# Nanobody edits against ribosomal protein bS6

The binder covers a sheet of beta strands on small ribosomal subunit protein bS6 from Azobacteroides pseudotrichonymphae genomovar. CFP2. This surface presents aliphatic and aromatic side chains alongside charged ones, with helices and loops nearby. The binder is a 126-residue nanobody with three binding loops, CDR1 to CDR3. All structures and binding effects described here are computed, not measured.

Target sequence: MNNYEAVFILTPVLSDEQVKETVNKFKDILIAEEAEIINEENWGLRKLSYPIQRKTTGFYFLLEFKSDSTIISKLETQFRRDEKVLRFLTFRQNKVFMEYALKRRNKLKETK

Starting binder: QVQLVESGGGLVQPGGSLRLSCAASGFDFDFFPMNWVRQPPGKGLEWVSGIRGIGGRKTYADSVEGRFTIIRDNDKKMVYLQMTSLKTEDTAVYYCAKDQPYTESDDDEDDDIYSEGQGTQVTVSS

The two are predicted to dock like this:
């Protein structure tokens, strides 16, 4: 079990009700897969770093959850299938895992 | 193309303060957690601090907690490390690094943190 953060952007052409319904859909997927939702953050309508599907803004959301790693692909599949989702990424936030990442990078940098 | 450029290093006395900067480009900066890692002389890389892309939640290695502060400015695409109460043990090359997205296909291959920059030297010496 690890802590994960899913950050996703919804199309700006949604009503407030549609935004809420879409976010609830993804929360329900996580709950059905027995993830523990730790935090939800609504960052509102924000300017994109670059246009996506000719949109220059989008609704940014963050879901923080604790789960088995096997549900990440299921969540991301649902993100990909939903036309309202402009972009998504999932990150692992475990401090121990970051130490492992540093060890792998050290192996790459030791090449002379 | 991802670019991370570190600056602000220098020579400082123990107990002193220093602020490192990292300029980022080539990716959707606001979306990605960012980190500082360091490499002391003759040693491997050591994670120092991280900050979430949205919301700004900060984390610190035990060795620097209470002394270092990580800060990000999403408008300027900058990450900073404000260091205070510096010790000789803090001497290292400091690198700015971004998180890599998690993927189940690489579960045993760990590249969660990536740096491309040259780093910036911090030397704490009398």
């Amino acid at each position: 079990m690890n802590n994960y953060e899913a950050v996703f952007i919804l199309t700006p052409v949604l009503s407030d009700e549609q935004v809420k319904e879409t976010v609830n859909k993804f929360k329900d997927i996580l709950i059905a897969e027995e993830a523990e939702i730790i935090n939800e953050e609504n960052w509102g309508l924000r300017k994109l770093s670059y246009p996506i599907q000719r949109k220059t803004t989008g609704f940014y959301f963050l879901l923080e959850f604790k789960s088995d790693s096997t549900i990440i692909s299921k969540l991301e599949t649902q993100f990909r299938r939903d036309e309202k989702v402009l972009r998504f990424l999932t990150f692992r936030q475990n401090k121990v895992f970051m130490e492992y990442a540093l060890k792998r990078r050290n192996k790459l940098k030791e090449t002379k | 193309q991802v670019q991370l450029v570190e600056s602000g290093g220098g020579l400082v006395q123990p107990g002193g303060s220093l602020r490192l900067s990292c300029a980022a480009s080539g990716f959707d900066f606001d979306f990605f957690p960012m980190n500082w890692v360091r490499q002391p002389p003759g040693k491997g890389l050591e994670w120092v601090s991280g900050i979430r892309g949205i919301g700004g939640r900060k984390t610190y290695a035990d060795s620097v907690e209470g002394r270092f502060t990580i800060i990000r400015d999403n408008d300027k695409k900058m990450v900073y490390l404000q260091m205070t109460s510096l010790k000789t043990e803090d001497t290292a090359v400091y690198y700015c690094a971004k998180d890599q997205p998690y993927t189940e296909s690489d579960d045993d291959e760990d590249d969660d943190i990536y740096s491309e920059g040259q780093g910036t030297q911090v030397t704490v010496s009398s």

Numbering is sequential along each chain rather than by an antibody scheme. Each trial is compared with the baseline, the best design so far.

1. The edits are D to E at position 28, I to L at position 54 and D to V at position 106. In CDR1, D28 contacts target S49 and R87; in CDR2, I54 rests against target W43 and Y60; D106 has no stable partner. With these edits, predicted binding appears enhanced, and all three enter the baseline. The binder shifts, E28 hydrogen-bonds to target Y50 while keeping the R87 salt bridge, and L54 adds target V7. Glutamate's longer reach may help, although no edit is isolated.

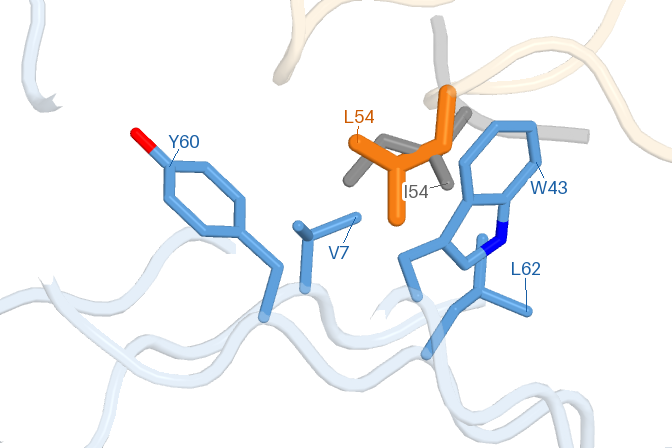
I to L at position 54, with the old side chain gray, the new one orange, and target V7, W43, Y60 and L62 blue. Each close-up shows one of several predicted models, with close polar atoms joined by dashes; only those that persist from model to model count as bonds in the text.

2. This trial combines R to T at position 52, L to Y at position 54 and D to Q at position 112. Binder R52 engages target E64 and Q93, L54 meets target V7, W43 and Y60, and D112 is unengaged. Once these edits are in, predicted affinity is lower. In a shifted pose, T52 touches only target E5, and Y54 exchanges target V7 for R46. Losing the E64 salt bridge plausibly contributes.

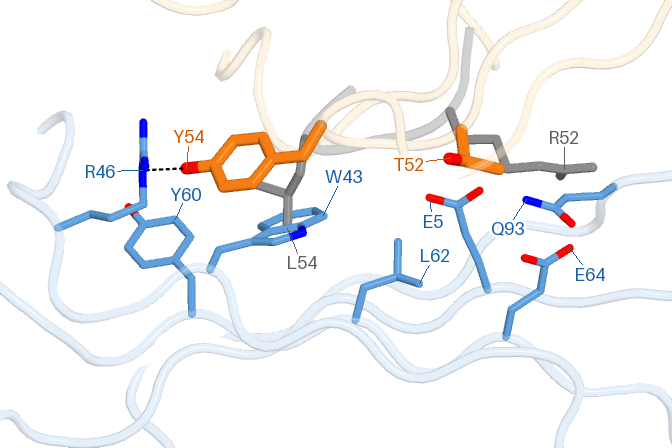
L to Y at position 54 and R to T at position 52, with target E5, W43, R46 and E64.

3. The edits are F to Y at position 31 and P to V at position 101. Binder F31 sits among target V7, I9, Y60, R87, F88 and L89, while P101 in CDR3 covers target L89 and F91. Should both be made, recognition is expected to deteriorate sharply. The binder moves, Y31 leaves V7 and hydrogen-bonds to target S49 and Y60, and V101 loses L89. The added hydroxyl may suit this largely nonpolar patch poorly.

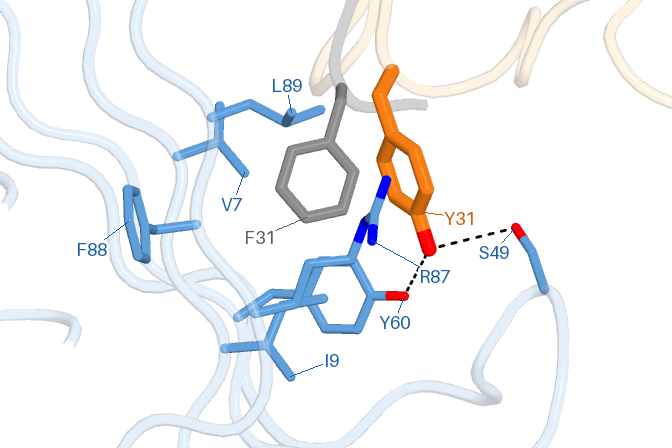
F to Y at position 31, with target V7, I9, S49 and Y60.

4. This trial makes E to S at position 28, P to N at position 33 and R to H at position 57. Binder E28 and R57 form salt bridges with target R87 and E64, respectively, and P33 touches target F91. The target is predicted to find this a looser partner. The pose changes, with S28 hydrogen-bonding to target Y50 and R87, N33 to target E5, and H57 disengaging. Neutral hydrogen bonds may not repay the lost charge pairs.

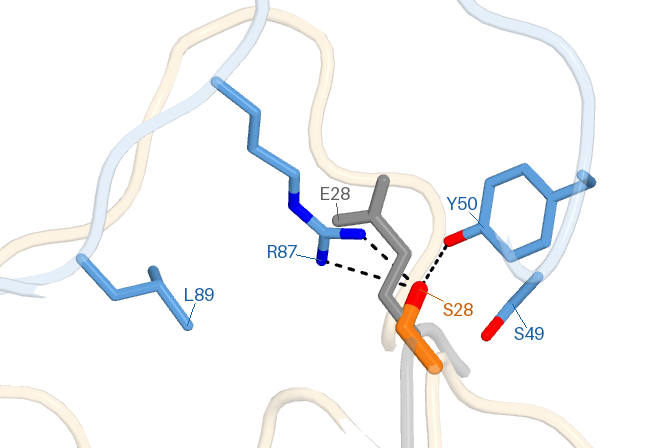
E to S at position 28, with target S49, Y50 and R87.

5. The single edit, F to N at position 31, replaces the ring lying in the target's patch around V7, I9 and L89. The computed verdict is greatly reduced binding. N31 retains only L89, and the binder shifts. A small polar amide probably cannot replace the hydrophobic packing.

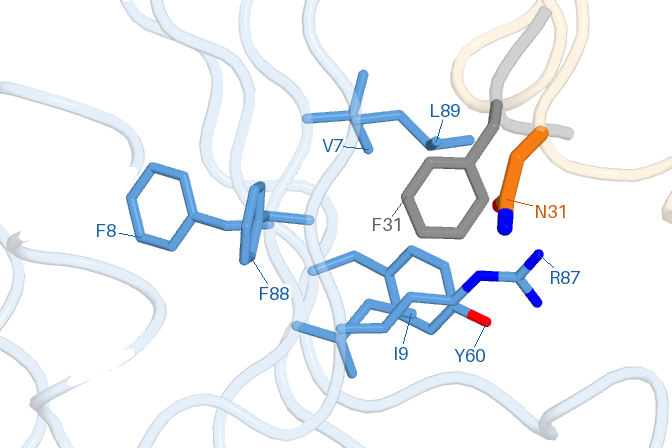
F to N at position 31, with target V7, I9, Y60 and L89.

6. The edit D to E at position 110 alters a CDR3 residue without a stable target contact. In its presence, predicted binding appears unaffected, and the baseline stands. E110 also lacks a partner, consistent with a neutral result despite some contact changes elsewhere.

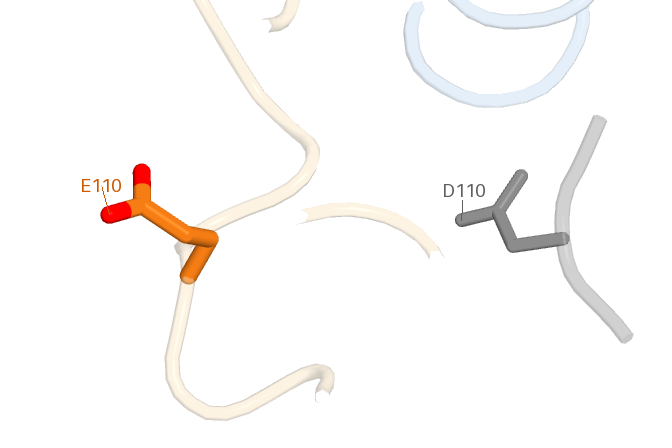
D to E at position 110, with the old binder overlaid on the new pose and no target residue close enough to draw.

7. The edit is G to A at position 53, in CDR2, where the backbone hydrogen-bonds to target E5. Once alanine is in the sequence, predicted affinity is higher, and the edit is carried forward. A53 keeps that bond and adds contact with target V7. Its methyl group likely fills a small nonpolar space and may also steady the loop.

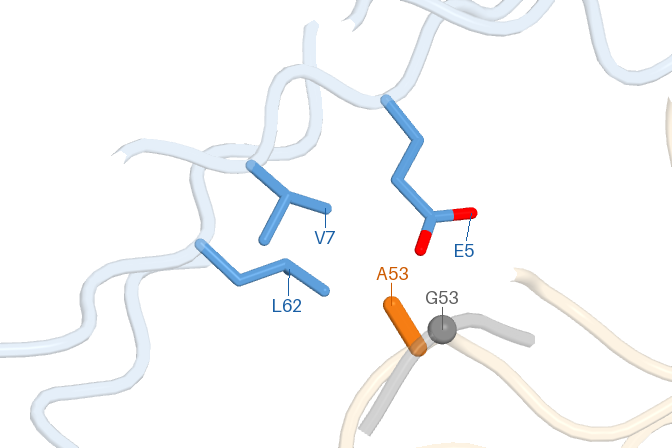
G to A at position 53, with target E5, V7 and L62.

8. The edits are F to Q at position 31, R to L at position 52 and A to K at position 53. Binder F31 occupies the nonpolar patch, R52 pairs with target E5 and E64, and A53 meets target E5 and V7. Should these be made, recognition is expected to deteriorate severely. No reliable binding arrangement emerges, so new contacts cannot be assigned. Lost packing, lost salt bridges and crowding by lysine are all possible causes.

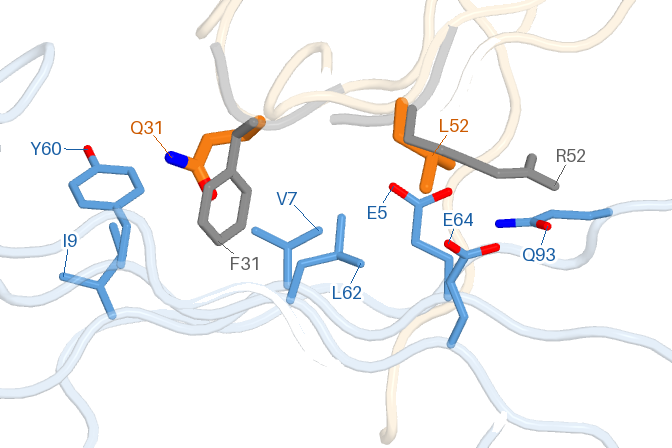
F to Q at position 31 and R to L at position 52, overlaid on the earlier pose, with target E5, V7, Y60 and E64.

9. The edit D to S at position 108 removes a CDR3 charge with no lasting target contact. The target is predicted to find the binder an unchanged partner, and the edit is not kept. S108 is likewise unengaged, suggesting that this charge matters little.

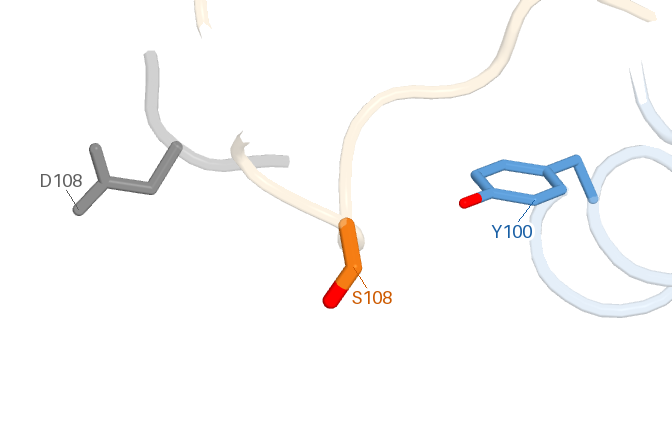
D to S at position 108, with target Y100 and the old binder overlaid on the new pose.

10. This trial pairs I to L at position 113 with S to D at position 115. Binder I113 lies against target M98 and L102, while S115 grazes target L102 and R105. The computed verdict is essentially unchanged binding, so the baseline stays. Neither new residue holds a contact, suggesting that these interactions with the target's helix contribute little.

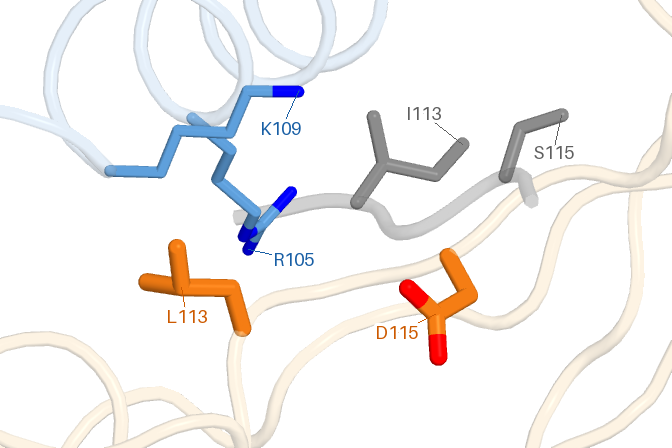
I to L at position 113 and S to D at position 115, with target R105 and K109 and the old binder overlaid.

11. The edits are Y to R at position 102 and D to S at position 111. Binder Y102 nestles among target Y4, I72, F91 and R92, while D111 skims target R104. In their presence, predicted binding appears diminished. In a shifted pose, R102 keeps a backbone hydrogen bond to target T90 but otherwise meets only Y4, and S111 is free. Lost aromatic packing is the likelier cause.

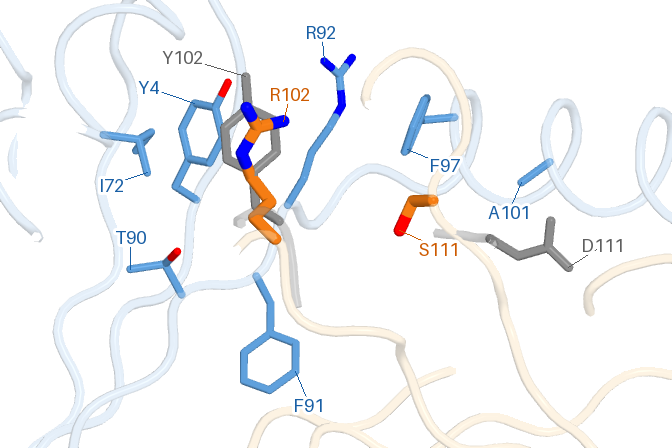
Y to R at position 102 and D to S at position 111, with target Y4, I72, T90, F91 and R92.

12. This trial combines F to M at position 32, G to I at position 56 and D to W at position 111. Binder F32 covers target L89 and F91, G56 brushes target E41 and W43, and D111 grazes target R104. Once these are in, predicted affinity is much lower. M32 keeps both partners, I56 meets W43, and W111 reaches target Y4, T90, F91 and R92, while binder D30 loses its salt bridge to target R46. These contacts do not readily explain so large a drop.

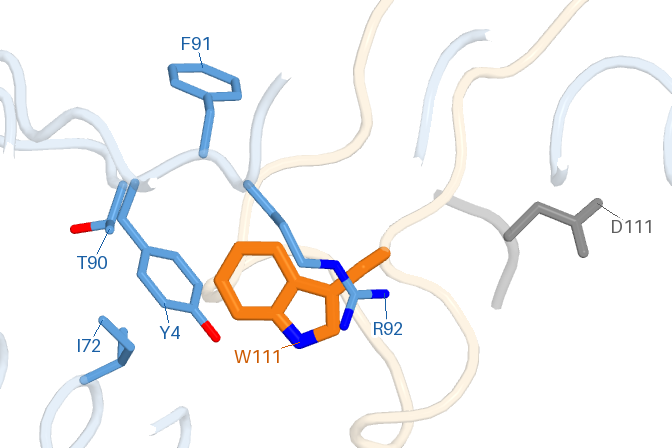
D to W at position 111, with target Y4, T90, F91 and R92 and the old binder overlaid.

13. The edits are F to L at position 31 and T to K at position 103. Binder F31 fills the nonpolar patch, and T103 hydrogen-bonds to target E76. Should both be made, recognition is expected to improve, and both join the baseline. L31 retains target V7, I9, Y60 and L89 but releases R87 and F88, while K103 has no stable partner. Leucine may fit more comfortably, but the contacts do not explain the gain, and neither edit is tested alone.

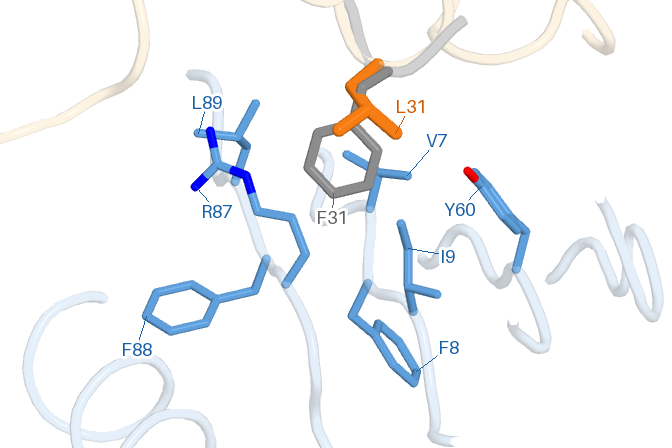
F to L at position 31, with target V7, I9, Y60 and L89.

14. The edit is D to L at position 112, where the aspartate now forms a salt bridge with target R92. With leucine engineered in, the binder is modelled as an unchanged partner, and the baseline stands. L112 only brushes target K95, and binder W47 gains contact with target F97. The salt bridge may be dispensable, or its loss offset.

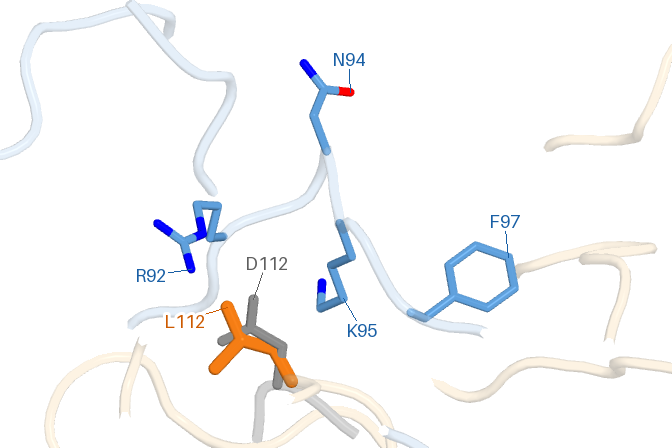
D to L at position 112, with target R92, K95 and F97.

15. The edits are D to Y at position 30 and A to D at position 53. Binder D30 pairs with target R46, and A53 engages target E5 and V7. The computed verdict is greatly reduced binding. Y30 trades the salt bridge for target Y60 and the backbone of target K47, while D53 loses both partners and merely grazes target W43. A carboxylate probably fits poorly beside acidic E5 and nonpolar V7, though either edit could be responsible.

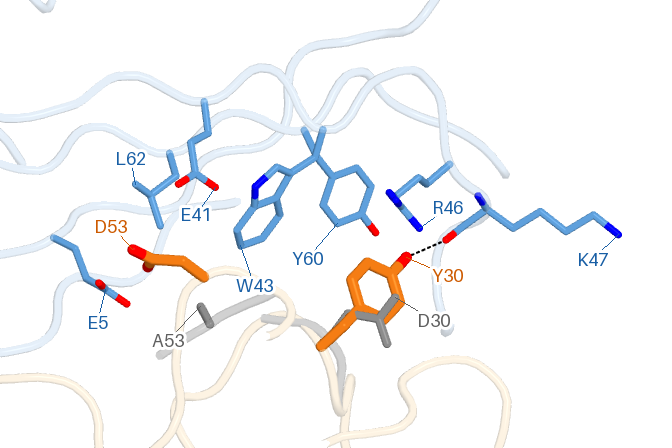
A to D at position 53 and D to Y at position 30, with target E5, W43, R46 and K47 and the old binder overlaid.

16. The edits L to I at position 54 and V to D at position 106 restore two starting residues. Binder L54 touches target V7, W43 and Y60, and V106 has no stable partner. With both edits, predicted binding appears unaffected, and the baseline stays. I54 keeps the same partners and D106 remains free. This points indirectly to E28 as the useful edit in trial 1, although the surrounding sequence has since changed.

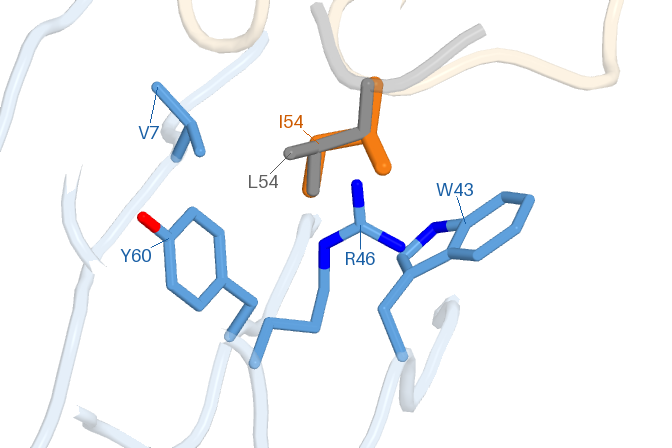
L to I at position 54, with target V7, W43, R46 and Y60.

The best design comes from trial 13 and is predicted to bind far better than the start, with a confidently modelled interface. Its new residues are E28, L31, A53, L54, K103 and V106.

Final binder: QVQLVESGGGLVQPGGSLRLSCAASGFEFDLFPMNWVRQPPGKGLEWVSGIRALGGRKTYADSVEGRFTIIRDNDKKMVYLQMTSLKTEDTAVYYCAKDQPYKESVDDEDDDIYSEGQGTQVTVSS

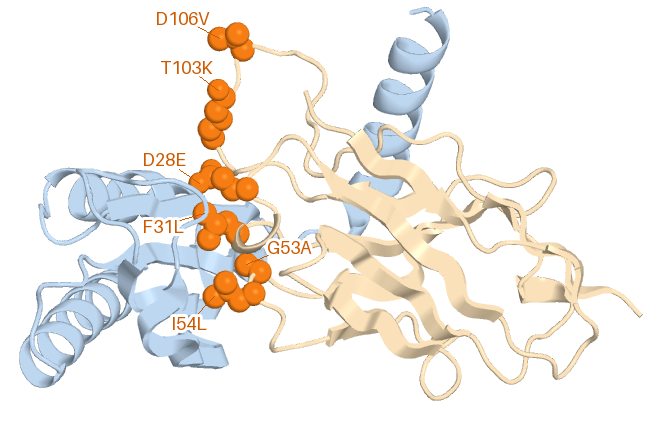
The final complex, with the target pale blue, the binder pale orange and side chains that differ from the start as orange spheres.

The predictions favor nonpolar coverage of the target's sheet: leucine at binder position 31 against target V7, I9, Y60 and L89, alanine at 53 beside target V7, and leucine or isoleucine at 54 against target W43 and Y60. Binder F32 and P101 cover target L89 and F91, while aromatic Y102 lies against target Y4 and I72. Around this core, the favored designs keep acidic residues at 28 and 30 facing target R87 and R46, and arginines at 52 and 57 facing target E64.

The predictions disfavor a polar residue at binder position 31. On the weaker evidence of combined edits, they also disfavor a charge at 53, loss of the ring at 102 and removal of those salt bridges. The edits tried at binder positions 108, 110, 113 and 115 make little predicted difference.